Interviewer: Which residue stands out at this site on the DUF4248 domain-containing protein from Bacteroidaceae? The binder is an antibody Fv.

The target is: MFDGLPEKGYICIKTKRTYMENFQIRSYGKSELALCYSPDITESAARRKLMRWIDRKPGLMGAMRAAGYNELSHTFLPLEVKLIVEALGEP

The starting heavy chain (HC) and light chain (LC) are: VH: QVQLVQSGAEVKKPGSSVKVSCKASGYTFSRSNIHWVRQAPGQGLEWMGIIIPLVEVPYYNQRFKGRVTITADESTSTAYMELSSLRSEDTAVYYCARSNLFDLELDYWGQGTLVTVSS VL: DIVMTQTPLSLSVTPGQPASISCRSSQSLLHNNGDNYLHWYLQKPGQSPQLLIYKASDRFSGVPDRFSGSGSGTDFTLKISRVEAEDVGVYYCMQLLQYPATFGQGTKLEIK

Predicted complex (target, then binder):
Amino acid sequence: MFDGLPEKGYICIKTKRTYMENFQIRSYGKSELALCYSPDITESAARRKLMRWIDRKPGLMGAMRAAGYNELSHTFLPLEVKLIVEALGEP
Amino acid sequence: QVQLVQSGAEVKKPGSSVKVSCKASGYTFSRSNIHWVRQAPGQGLEWMGIIIPLVEVPYYNQRFKGRVTITADESTSTAYMELSSLRSEDTAVYYCARSNLFDLELDYWGQGTLVTVSS
Amino acid sequence: DIVMTQTPLSLSVTPGQPASISCRSSQSLLHNNGDNYLHWYLQKPGQSPQLLIYKASDRFSGVPDRFSGSGSGTDFTLKISRVEAEDVGVYYCMQLLQYPATFGQGTKLEIK
């Protein structure tokens, strides 16, 4: 529950290719990406947890906003995903 | 060993444009940001904007109202700042400076480029 | 924009004596990760600015320990315990908690 970094090895859903070929940079639903980082909890809990990690990483939200981050969107854009993964590591 | 080397001084007429380069070395270019800061003679420091090379996204100080364009070329590890519609009050030394991608202090600075705008 | 206000704007110090420079921001610079995004720079005559203190209190590599920073939120202080001749120049505080980054007006330090 605390501010630890996500552990490697979680698969962001049951695709073997993602697990075997590295994480893909593309659009993700916010809940979709959050479940990649925290697969064993509810969608809403995972999303809140991911947003807390993003908020605590200095400079990350600023960079996402520069890239066009829309807090009302249900989706992270590919550039936002690239920033998140660079900051937090791959899920 | 981190080094930022800027292009040389320029003399420009009002209404023209200037493009200043900043070549980076000693670190992985895409893992840091480049900021542009200017200083008019005898004055303080003014932040102009940033380029985030990882995603090639700039952000500009609104005081320049679209006159500034900041770009980066990862293949040459070089950032550029172009200021258009030059006025005499744009006479200044223009600095590039590096920050880590998510640690937001300006830890290394270029030597500065004097741009003189005179009629 | 976050306004940064330095005092004093000019300071004349006898060598070996302490100096203190204040910086106030119009908004808190305390990030929810616990760090203050306030940095101090020195611009020596004829040179580019150089980083002295980052995140309010951390000395940058190579900076002598006679320089120290303190403060949190909106009020910050740079102290020099024993001023030396090489310390002359203009000192700037800067915030980069949010865009646009903003600087204080500068404090010119001279030797008496």

Designer: E86, a helical glutamate that forms a salt bridge with HC R31 and lies against HC L54 and HC F102. Nearby, CDR-H2 covers target A63, A66, A67, L79, K82 and L83, while CDR-L1 meets R56 and P58. Every structure and outcome here is a computed prediction, not a measurement. Numbering is sequential along each chain, and residues without HC or LC belong to the target. Each step is compared with the template, the best design so far.

Interviewer: Should HC L104H go into affinity maturation?

Designer: No, it is predicted to undermine binding. This CDR-H3 leucine only grazes G59, and the histidine variant has no reliable pose. Perhaps a polar ring suits that loop poorly.

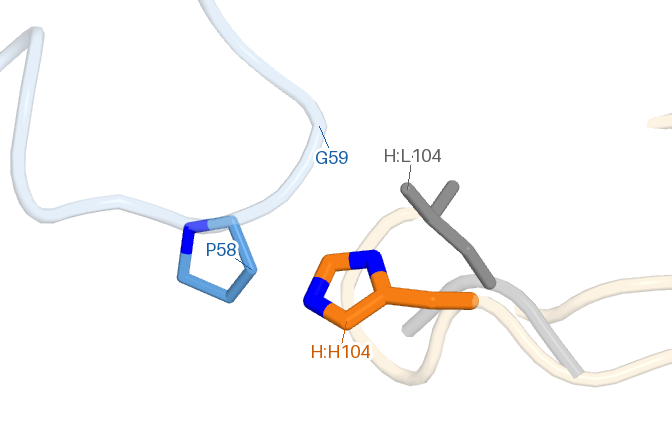
HC L104H overlaid on the template's pose near P58 and G59, with the old side chain gray, the new orange and target residues blue. The close-ups each come from a single predicted structure, whose polar contacts are dashed; the text follows the consensus of the predictions, so the two can differ.

Interviewer: Could LC N33W cost the binder some grip?

Designer: Yes, the modelled grip loosens. The CDR-L1 asparagine brushes R56 and P58. Tryptophan may be too bulky there, though its placement is uncertain.

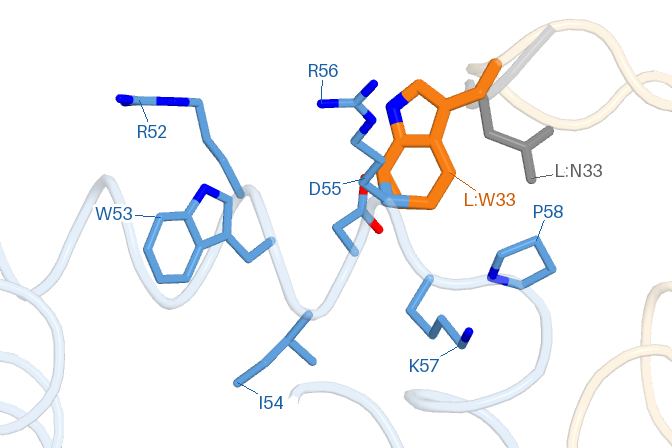
LC N33W beside the target stretch from R52 to P58.

Interviewer: Would HC V57T make binding worse or better?

Designer: Worse, by prediction. This CDR-H2 valine rests on A66 and A67. Threonine gives no dependable pose, but it trades a methyl for a hydroxyl, which plausibly matches two nonpolar alanines less well.

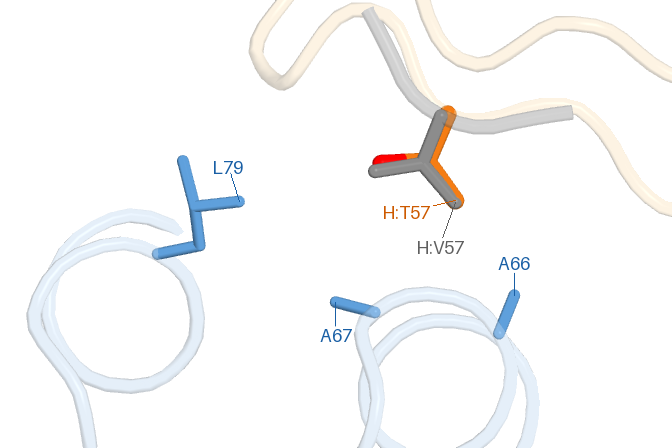
HC V57T with A66, A67 and L79.

Interviewer: Does HC E56D weaken or strengthen the grip?

Designer: It strengthens the predicted grip and enters the template. Neither acid keeps contact with the target from this CDR-H2 position, and elsewhere HC F102 loses its contact with G59. The contacts don't explain the gain.

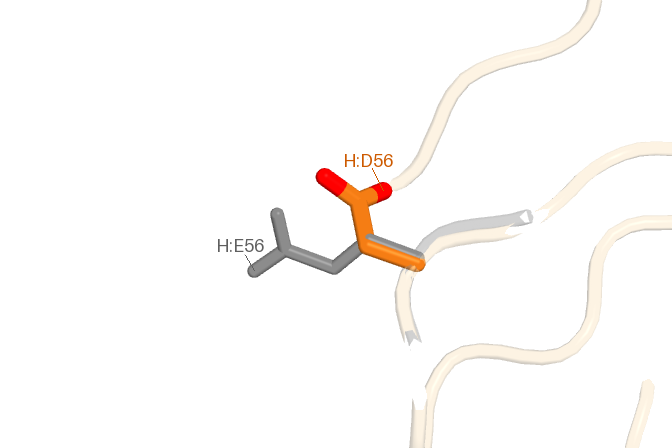
HC E56D, with no target residue close enough to draw.

Interviewer: Does LC N33F belong in affinity maturation?

Designer: No, computed binding falls. Asparagine's light touch on R56 and P58 gives way to an uncertain pose. As with tryptophan, a large side chain may not fit.

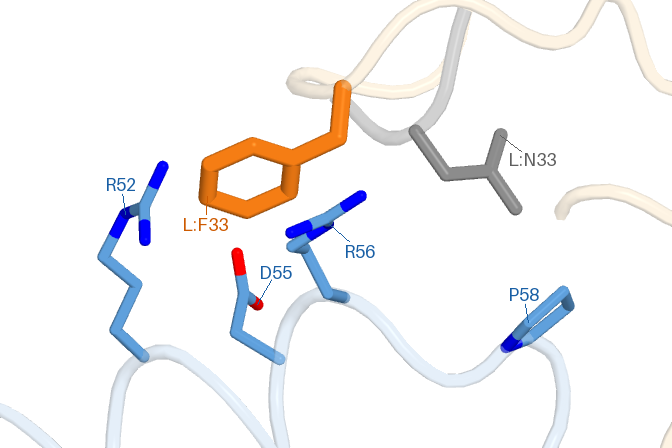
LC N33F with R52, D55, R56 and P58.

Interviewer: Could HC F102G loosen the hold?

Designer: Yes, the predicted hold is far weaker. The CDR-H3 phenylalanine lies against K57, E86 and A87, spanning a loop and a helix. Glycine has no side chain to fill that space, which probably explains why no convincing pose emerges.

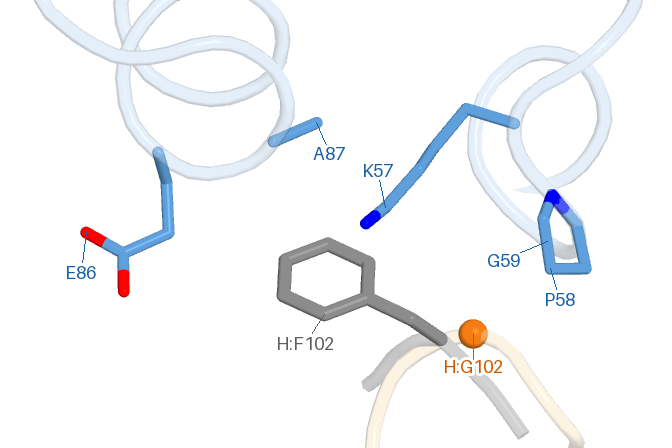
HC F102G overlaid on the template's pose near K57, E86 and A87.

Interviewer: Would binding be better or worse with HC L54D?

Designer: Far worse, as modelled. This CDR-H2 leucine presses against K82 and E86, and its backbone hydrogen-bonds to K82. The aspartate variant cannot be placed reliably. It likely sacrifices nonpolar packing while bringing negative charge close to E86.

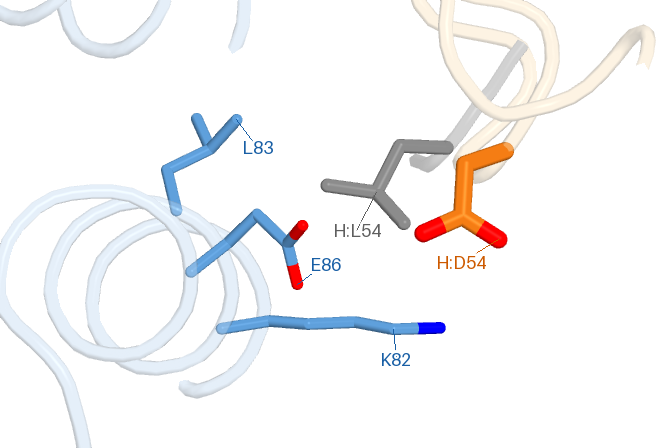
HC L54D overlaid on the template's pose near K82, L83 and E86.

Interviewer: Does LC N33S strengthen or weaken the grip?

Designer: Neither, the predicted grip is essentially unchanged. Serine settles against P58, where asparagine skims both R56 and P58. Meanwhile HC F102 regains G59 and HC L104 loses it. A small polar residue seems tolerated, but the template keeps asparagine.

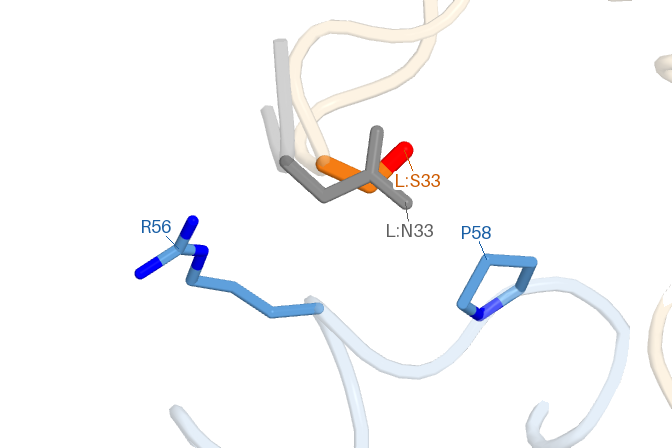
LC N33S with R56 and P58.

Interviewer: Should LC N33K go forward into maturation?

Designer: No, it is expected to weaken binding. With no trustworthy pose, I can only infer that lysine is too long for asparagine's place beside P58, or is repelled by R56.

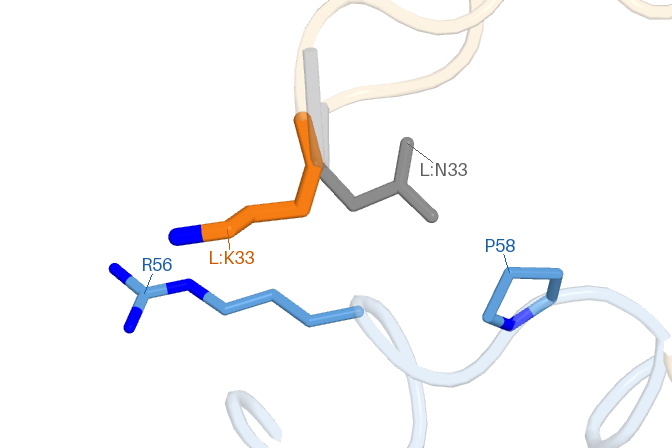
LC N33K with R56 and P58.

Interviewer: Could HC R31K cost some grip?

Designer: No, the computed grip tightens, and the substitution joins the template. Lysine preserves arginine's salt bridge from CDR-H1 to E86 and also packs against that glutamate. The shorter cation may fit more comfortably.

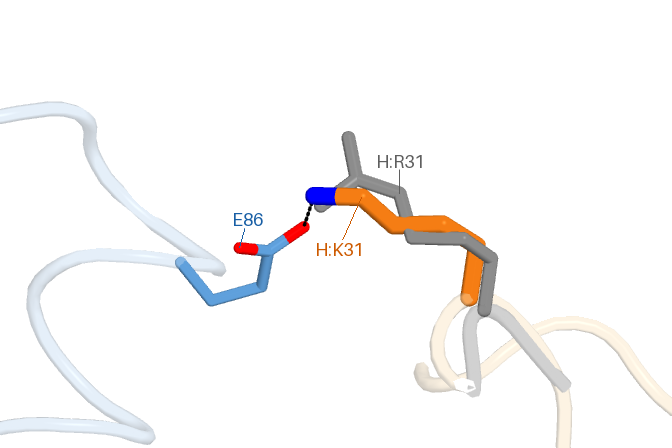
HC R31K with E86.

Interviewer: Would HC I52M make a worse binder or a better one?

Designer: Worse, in the prediction. Both side chains reach A63 from CDR-H2, so the contacts don't separate them. Branched isoleucine may offer a firmer surface than flexible methionine.

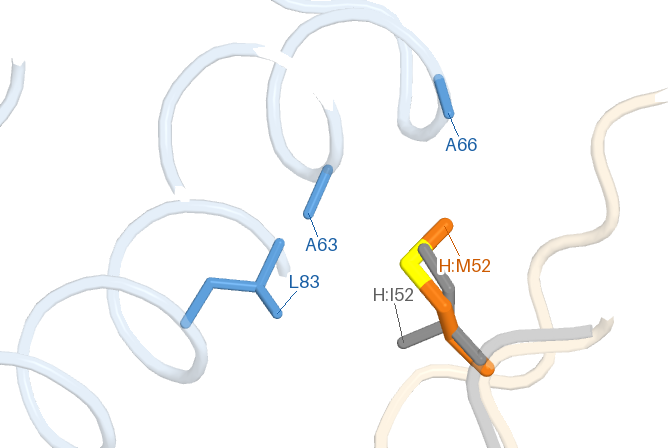
HC I52M with A63, A66 and L83.

Interviewer: Does HC L54H/LC H31F weaken or strengthen the hold?

Designer: It greatly weakens the modelled hold. In the template, HC L54 engages K82 and E86, while LC H31 leans on R56 and hydrogen-bonds to the D55 backbone. The variant's pose is unresolved. Histidine is more polar than leucine, and phenylalanine cannot make that hydrogen bond, so either substitution or both could be responsible.

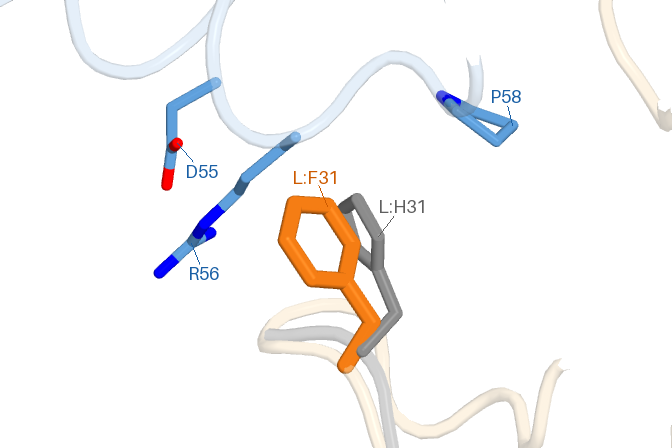
LC H31F overlaid on the template's pose near D55, R56 and P58.

Interviewer: Should HC L106I go into maturation?

Designer: Yes, it boosts predicted binding, and the template takes it. Neither residue has lasting target contact, but HC L104 gains packing against P58, while LC H31 loses its bond to D55. The different branching may adjust the shape of CDR-H3.

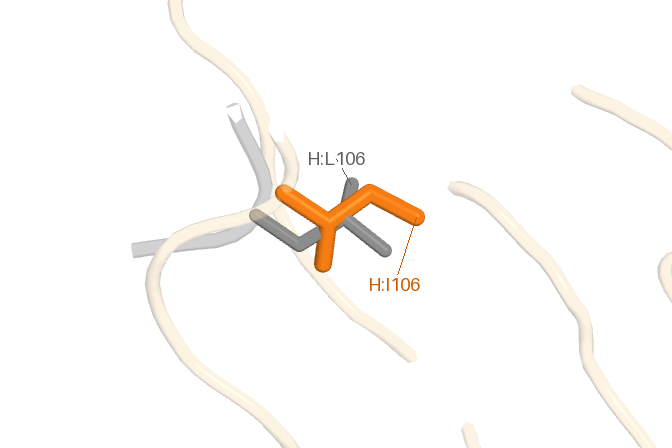
HC L106I, with no target residue close enough to draw.

Interviewer: Could LC L38G/L97I cost the binder grip?

Designer: No, the predicted grip tightens, so both are kept. These CDR-L1 and CDR-L3 positions make no stable target contact before or after, and LC N32 loses a backbone hydrogen bond to R56. That leaves the gain unexplained, and neither substitution can be credited alone.

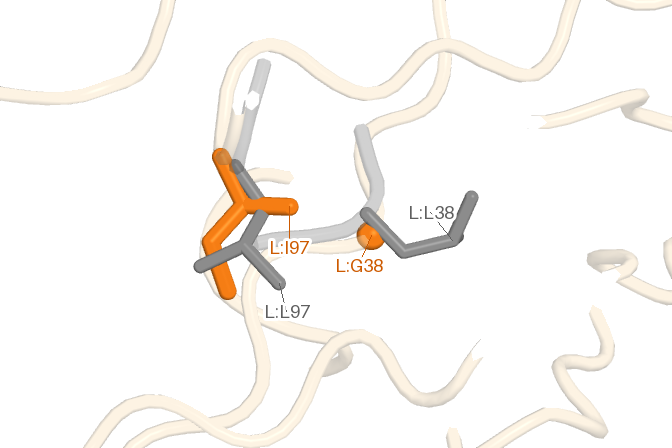
LC L38G/L97I, with no target residue close enough to draw.

Interviewer: Would HC L104F make binding worse or better?

Designer: Worse, as computed, so leucine stays. Both residues sit against P58 and G59. Histidine also fares worse here, suggesting that this loop accommodates an aliphatic side chain better than a ring.

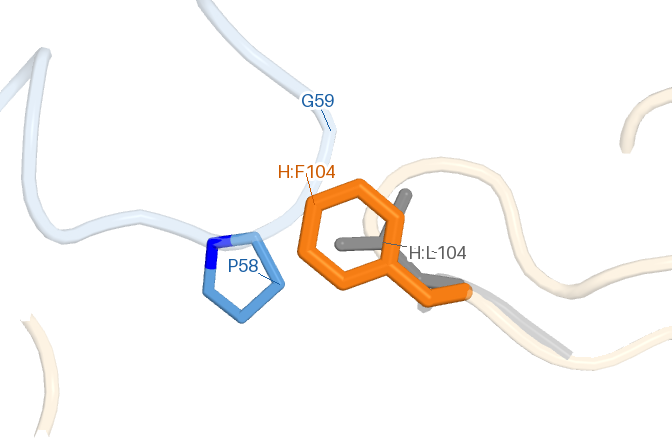
HC L104F with P58 and G59.

Interviewer: Which design ranks highest overall?

Designer: The one carrying HC R31K/E56D/L106I and LC L38G/L97I, predicted to bind far better than the start, with a confidently modelled interface.

Its sequence is: VH: QVQLVQSGAEVKKPGSSVKVSCKASGYTFSKSNIHWVRQAPGQGLEWMGIIIPLVDVPYYNQRFKGRVTITADESTSTAYMELSSLRSEDTAVYYCARSNLFDLEIDYWGQGTLVTVSS VL: DIVMTQTPLSLSVTPGQPASISCRSSQSLLHNNGDNYGHWYLQKPGQSPQLLIYKASDRFSGVPDRFSGSGSGTDFTLKISRVEAEDVGVYYCMQLIQYPATFGQGTKLEIK

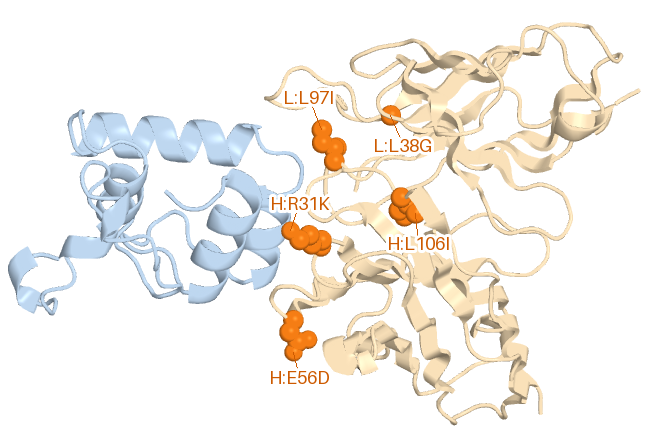
The final complex, with the target pale blue, the binder pale orange and side chains that differ from the start as orange spheres.

Interviewer: What does this target want from a binder?

Designer: The predictions favor surrounding E86 with a positive charge at HC 31, preferably lysine, a leucine at HC 54 that also engages K82, and a phenylalanine at HC 102 that reaches K57, L60 and A87. The nonpolar helical surface takes hydrophobic partners: HC I52 on A63, HC V57 on A66 and A67, HC V55 on L79 and L83, and HC Y59 on A66, though those last two binder positions are never varied.

Around R56 to G59, they favor leucine at HC 104 and a small polar residue at LC 33, with LC H31 resting on R56. Away from direct contact, they prefer HC D56, HC I106 and the LC G38/I97 pair. They argue against removing the HC 102 ring, putting an acid at HC 54, adding polarity at HC 57, or using methionine at HC 52, rings at HC 104 or large side chains at LC 33.